User: The target is ribosome maturation factor RimM from Clostridia.

Target sequence: MEKQQLIEAGRVANTHGVAGAVKIEVWLDSPDFMKRFGRLYIDRREVKMRPAGVQKNFLIAKLEGVEDVNAAMALKGKTVCINRADAKLPKGTFFLQDIIGAQVLNDEDGSLVGMLTDVIETPASRIYVVKGAREHLIPAVPEFIMSTDPEAGMIRVKLIEGM

Starting nanobody, numbered sequentially along the chain like the target: QVQLQESGGGLVQAGGSLRLSCAASGITISTYVLAWYRQTPGKQRERIAIIFTDGSAYYVDSVKGRFTISRDDAKNTMYLQMNSLIPEDTAVYYCNLERTRGGLLSNFWGRGTQVTVSS

This is the structural model for those sequences.
Amino acid sequence: MEKQQLIEAGRVANTHGVAGAVKIEVWLDSPDFMKRFGRLYIDRREVKMRPAGVQKNFLIAKLEGVEDVNAAMALKGKTVCINRADAKLPKGTFFLQDIIGAQVLNDEDGSLVGMLTDVIETPASRIYVVKGAREHLIPAVPEFIMSTDPEAGMIRVKLIEGM
Amino acid sequence: QVQLQESGGGLVQAGGSLRLSCAASGITISTYVLAWYRQTPGKQRERIAIIFTDGSAYYVDSVKGRFTISRDDAKNTMYLQMNSLIPEDTAVYYCNLERTRGGLLSNFWGRGTQVTVSS
């Protein structure tokens, strides 16, 4: 159950200082968002965290039990997760994974295009996988995503040739 | 706490003008894509104008040339200038802020402001 609750949020990019702090490359939103978590998960193990600073897209963090540079170096390269229950997302903010299953409608005529079945990250863009009568691969950008209503479970899209 | 406050709506005669404002608090709008939507009874909410972080703006055909969306990131406010209003523009107008970043979708709506265009 907790494994299904963990969201990949970053990676330990390097050590920081001599007292065991780590520099975390943040994938989930921003370092300011990430610094609000009191615990993180590395190798599926909970570790208490205290923020020690922010540098560009990096969170500088002190982790319980990581007290010197050798212990910090052992974490380098590892994925950092958060527990979704700890996120306390404000109203209007959603994990993209949680909109899986939304109805996808054609914005021009209101017809059903299909259901959102997956969200794929690519180097070029984020892609919505929509399965209806056929599969549609829709870039998740404002040119094609006309509205998103996660509470109603509906997404309205603009389809063009090749989608 | 994020709050969007629309203002500037009301009753206006056909041919008139209104300027809608949407003031944001609890967030900074500079990294958000901003839009105005409108909804009439029995119809789905329609996005009529959108403005991106670089200031580029786009409109649906029914308002193009009459409406202008703008953003003032320093005042944390966006606007919709509505000119040459016609009765078909009567609707509840909503401001919207949207951003997708790092696996999170943020999508905030105002409570809406009524615009009524009399013939």

All structures, and all judgments of whether a mutation raises, lowers or preserves binding, are computed rather than measured.

The first candidate changes F to K at position 52 in the binder's CDR2, where F52 rests against the target's P142. Is predicted binding stronger or weaker?

Model: Stronger. K52 still lies against P142 and adds a salt bridge to the target's E143. The pose shifts, and the binder's Q44 stops packing against target R156. Lysine probably suits this spot because its carbon chain can meet the proline while its charged tip reaches the neighboring acid. This becomes the working design.

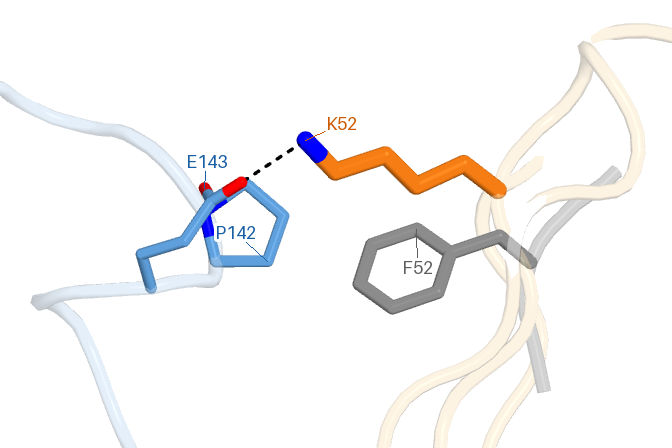
F to K at position 52, with the old side chain gray, the new one orange, and target P142 and E143 blue. In every panel, a dashed line is a polar contact in that particular model; a bond that most other predictions lack is treated as absent in the text.

User: G102 in CDR3 only grazes the target's W27 and L28. Is G to L at position 102 predicted to improve binding, or is it a liability?

Model: It's a serious liability in the prediction, so glycine stays. The leucine packs against W27 and L28 and forms a backbone hydrogen bond with target D29, in a shifted pose. Those added contacts don't explain the loss. The loop may depend on glycine's small size or backbone freedom.

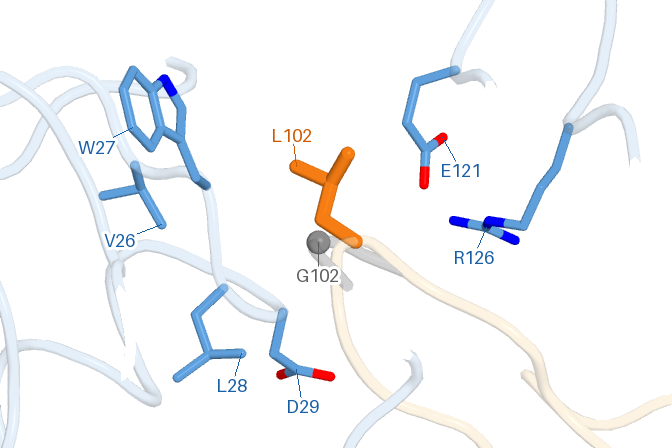
G to L at position 102, near target W27, L28 and D29.

User: What is your verdict on G to D at position 102, replacing that same lightly touching glycine: a help, a hindrance, or neither?

Model: A predicted hindrance, and it is dropped. D102 lies against the target's W27, L28 and D29. Placing an acid beside D29 may be unfavorable, but since leucine also fares badly, losing glycine is the likelier common cause.

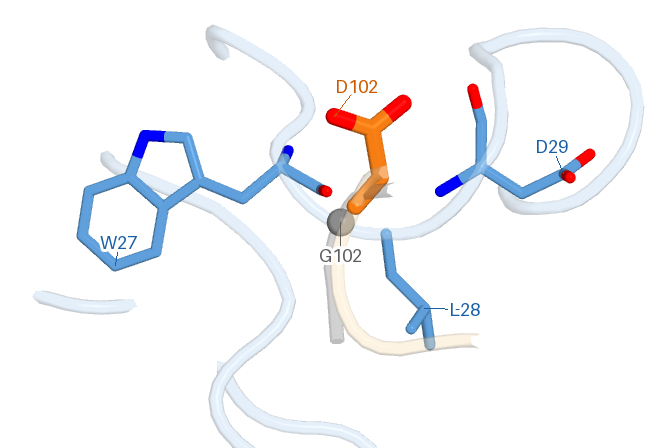
G to D at position 102, beside target W27, L28 and D29.

User: E98 in CDR3 has only marginal contact with the target's T148. What's the likely effect of E to S at position 98?

Model: Likely no real change in computed binding. S98 makes no lasting contact with the target, while the pose adjusts and the binder's G102 backbone gains a hydrogen bond to target R126. The glutamate seems to contribute little directly. The working design keeps E98.

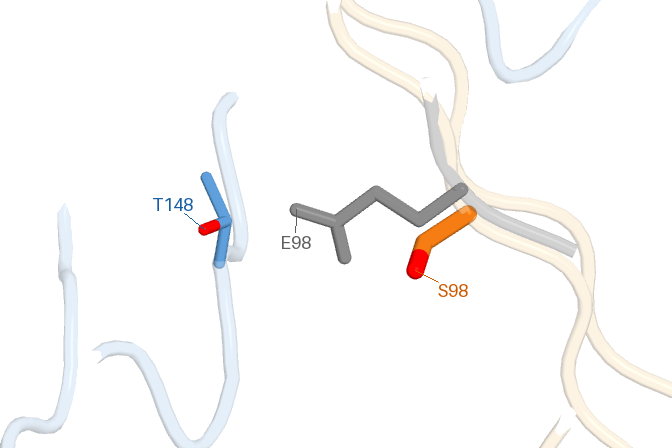
E to S at position 98, with target T148.

User: Does E to R at position 98, reversing the charge near target T148, weaken or strengthen the modelled association?

Model: It weakens it greatly in the model and is set aside. R98 packs against the target's I145 and hydrogen-bonds to its backbone, and the binder's G102 gains a backbone bond with target D29. The pose also moves. Since serine is tolerated, the trouble is probably arginine's bulk or positive charge rather than the missing acid.

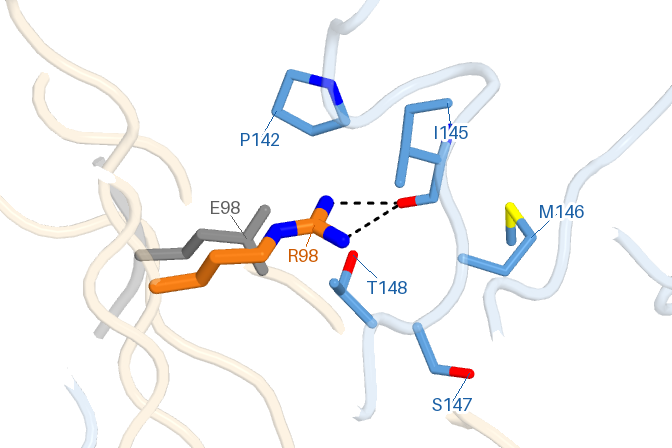
E to R at position 98, near target I145, M146 and T148.

User: L104 in CDR3 nestles among the target's L28, D29, L89, T93 and F95. Pick the word for predicted binding after L to I at position 104: stronger or weaker?

Model: Stronger. With a shift in pose, I104 packs against L28, D29 and F95, no longer against L89 or T93, so more extensive contact is not the explanation. Isoleucine is similarly hydrophobic but branches closer to the backbone, which may fit this patch better or steady an extended stretch of CDR3. It joins K52 in the working design.

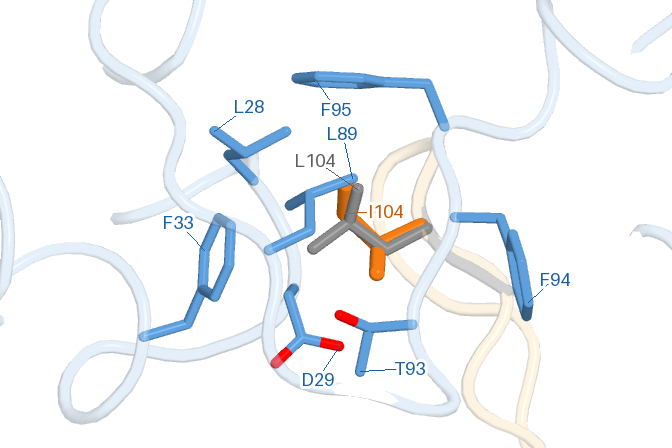
L to I at position 104, among target L28, D29, L89, T93 and F95.

User: R99 in CDR3 forms a salt bridge with the target's D29. Does R to K at position 99 improve binding, or is it a liability?

Model: It's a predicted liability. K99 keeps the salt bridge, but the binder's I104 loses its packing against D29. Charge alone is apparently not enough, and arginine's broad, flat tip may hold this region in a better arrangement. R99 stays.

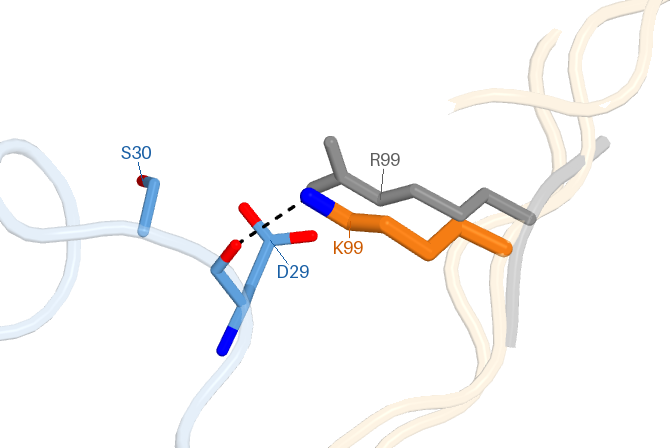
R to K at position 99, with target D29 and S30.

User: The binder's I104 sits against target L28, D29 and F95. Is I to G at position 104 a help, a hindrance, or neither?

Model: A major hindrance to predicted binding, so I104 is retained. The variant cannot be placed reliably on the target, leaving no new contacts to read. Removing the side chain presumably uncovers the hydrophobic patch and loosens the loop.

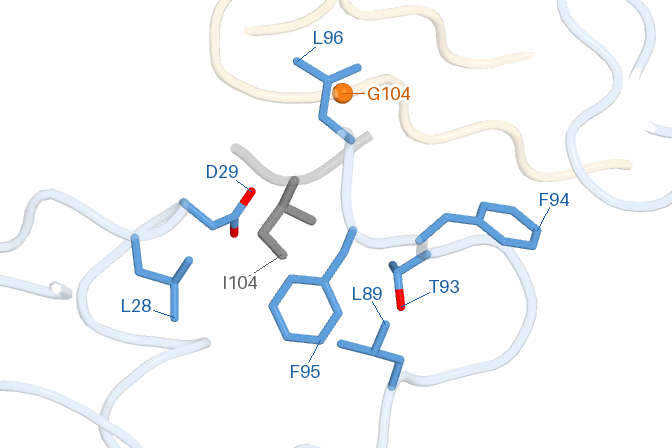
I to G at position 104, laid onto the earlier design's pose near target L28, D29 and F95.

User: F108 in CDR3 leans on the target's G92 and T93. What's the likely effect of F to W at position 108?

Model: A large loss in binding is expected. W108 keeps those contacts and reaches target K91, and the binder's K52 picks up packing on target P142. However, the binder's I104 loses contact with target L28 and D29. The larger ring may be hard to accommodate, and F108 stays.

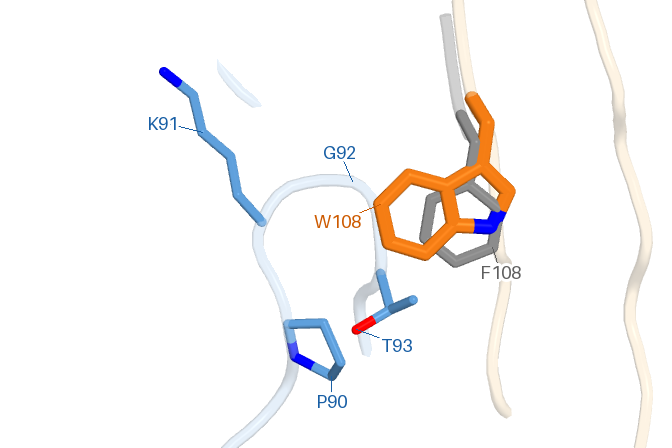
F to W at position 108, beside target K91, G92 and T93.

User: In the working design, S106 in CDR3 just brushes the target's G92 and T93. Does S to N at position 106 weaken or strengthen the association?

Model: It is predicted to strengthen it. N106 hydrogen-bonds to T93. Serine makes such a bond in the starting design, and the longer amide plausibly spans the gap better in the present pose. N106 is carried forward with K52 and I104.

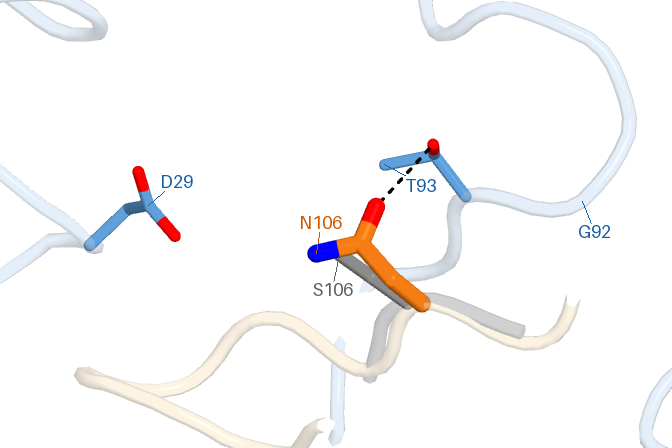
S to N at position 106, with target D29, G92 and T93.

User: The binder's G102 now shares a backbone hydrogen bond with target D29. With G to R at position 102, is computed binding stronger or weaker?

Model: Weaker. R102 keeps that bond, packs against the target's W27 and L28, and hydrogen-bonds to its N57 and the backbone of its V26. As with leucine and aspartate, new contacts seem unable to repay the cost of replacing glycine, which remains in place.

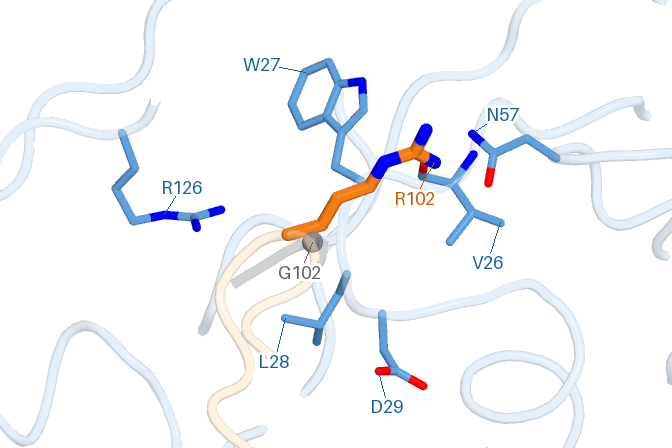
G to R at position 102, near target V26, W27, L28, D29 and N57.

User: The binder's N106 hydrogen-bonds to target T93. Is N to T at position 106 an improvement or a liability?

Model: A liability, by the prediction. T106 loses the hydrogen bond and only skims the target's G92 and T93. Like serine, threonine is probably too short to bond well from here. The working design keeps N106.

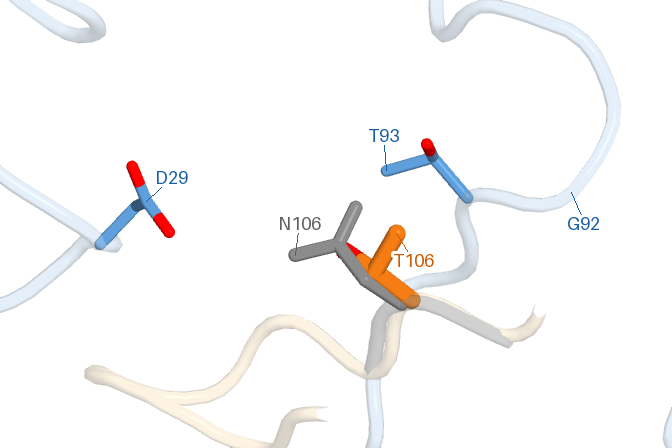
N to T at position 106, with target D29, G92 and T93.

User: G103 in CDR3 makes a backbone-to-backbone hydrogen bond with the target's L96. What's your verdict on G to M at position 103: help, hindrance, or neither?

Model: A severe hindrance to modelled binding. M103 keeps the bond and packs against target L28, but the pose changes. In the binder's framework, Q39 gains contact with target E143 and Q44 with target P139, while Y37 loses its hydrogen bond to the target backbone at M146, and R47 loses its bonds at P142 and I145. A side chain here may lever the framework off those anchors. G103 stays.

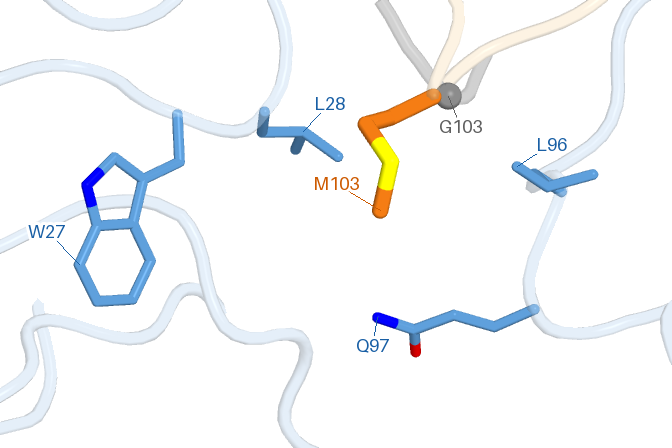
G to M at position 103, near target W27, L28, L96 and Q97.

User: With N106 in place, the binder's F108 rests on target G92. What's the likely effect of F to W at position 108 in this setting?

Model: Again a large predicted loss, and F108 is kept. W108 spreads over the target's P90, K91 and G92. No contacts are lost elsewhere this time, so the earlier disturbance of I104 cannot be the whole story. Ring size remains a suspect, though the contacts don't show why.

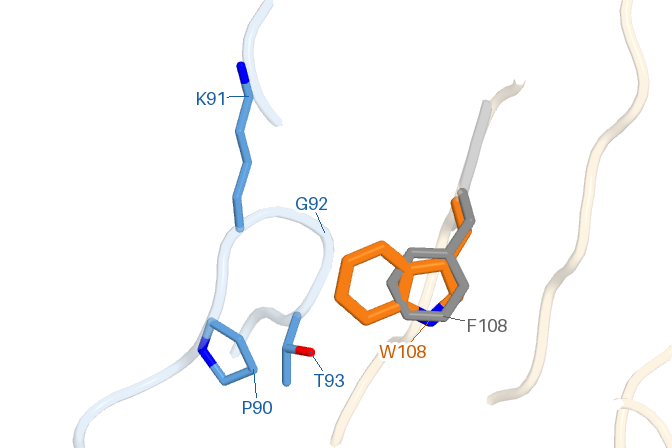
F to W at position 108, beside target P90, K91 and G92.

User: N to L at position 106 replaces the amide that bonds to target T93 with a hydrocarbon of similar size. Does it weaken or strengthen the association?

Model: It sharply weakens the predicted association and is discarded. No dependable binding pose emerges. Leucine's side chain cannot hydrogen-bond, which suggests that this site needs polarity as well as reach.

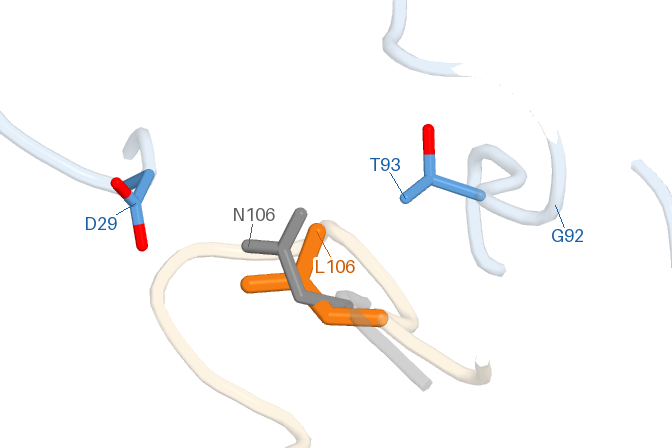
N to L at position 106, with target D29, G92 and T93.

User: N to D at position 106 offers target T93 an acid in place of that amide. Does it improve binding, or is it a liability?

Model: It's a computed liability, so N106 stays. D106 still hydrogen-bonds to T93, but the binder's R99 loses its salt bridge with target D29. The new negative charge may repel D29 or draw R99 away.

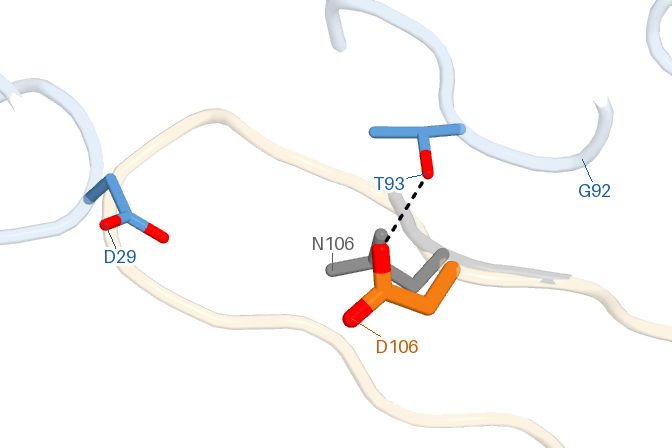
N to D at position 106, with target D29, G92 and T93.

User: Which design comes out best overall?

Model: The working design, which carries F to K at position 52, L to I at position 104 and S to N at position 106. It is predicted to bind far better than the start, with a confidently modelled interface.

Its sequence: QVQLQESGGGLVQAGGSLRLSCAASGITISTYVLAWYRQTPGKQRERIAIIKTDGSAYYVDSVKGRFTISRDDAKNTMYLQMNSLIPEDTAVYYCNLERTRGGILNNFWGRGTQVTVSS

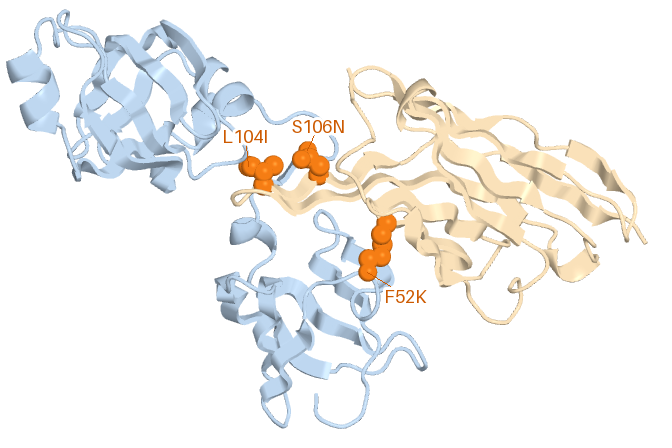
The whole final complex, with the target pale blue, the binder pale orange and the mutated side chains as orange spheres.

User: What does this target want from a binder?

Model: The predictions favor a CDR3 that bonds backbone to backbone with the target, pairing binder G102, G103, L105 and N107 with target D29, L96, F94 and G92, respectively. Along that loop, they favor hydrophobic isoleucine at 104 against target L28 and F95, a neutral amide at 106 for target T93, and phenylalanine at 108 on target G92.

Positive side chains meet the target's acids, with R99 and R101 at D29 and K52 at E143. The framework contributes too, although it is not varied here: Y37 and R47 bond to the target backbone at P142, I145 and M146, and Q44 bonds to target R156.

The predictions disfavor replacing glycine at 102 or 103, stripping the side chain from 104, and using arginine at 98, lysine at 99 or tryptophan at 108. At 106, short, hydrophobic and acidic side chains all fall behind asparagine. Extra contacts from a bulkier residue often come with weaker predicted binding, so fit appears to matter more than how much of the target a side chain touches.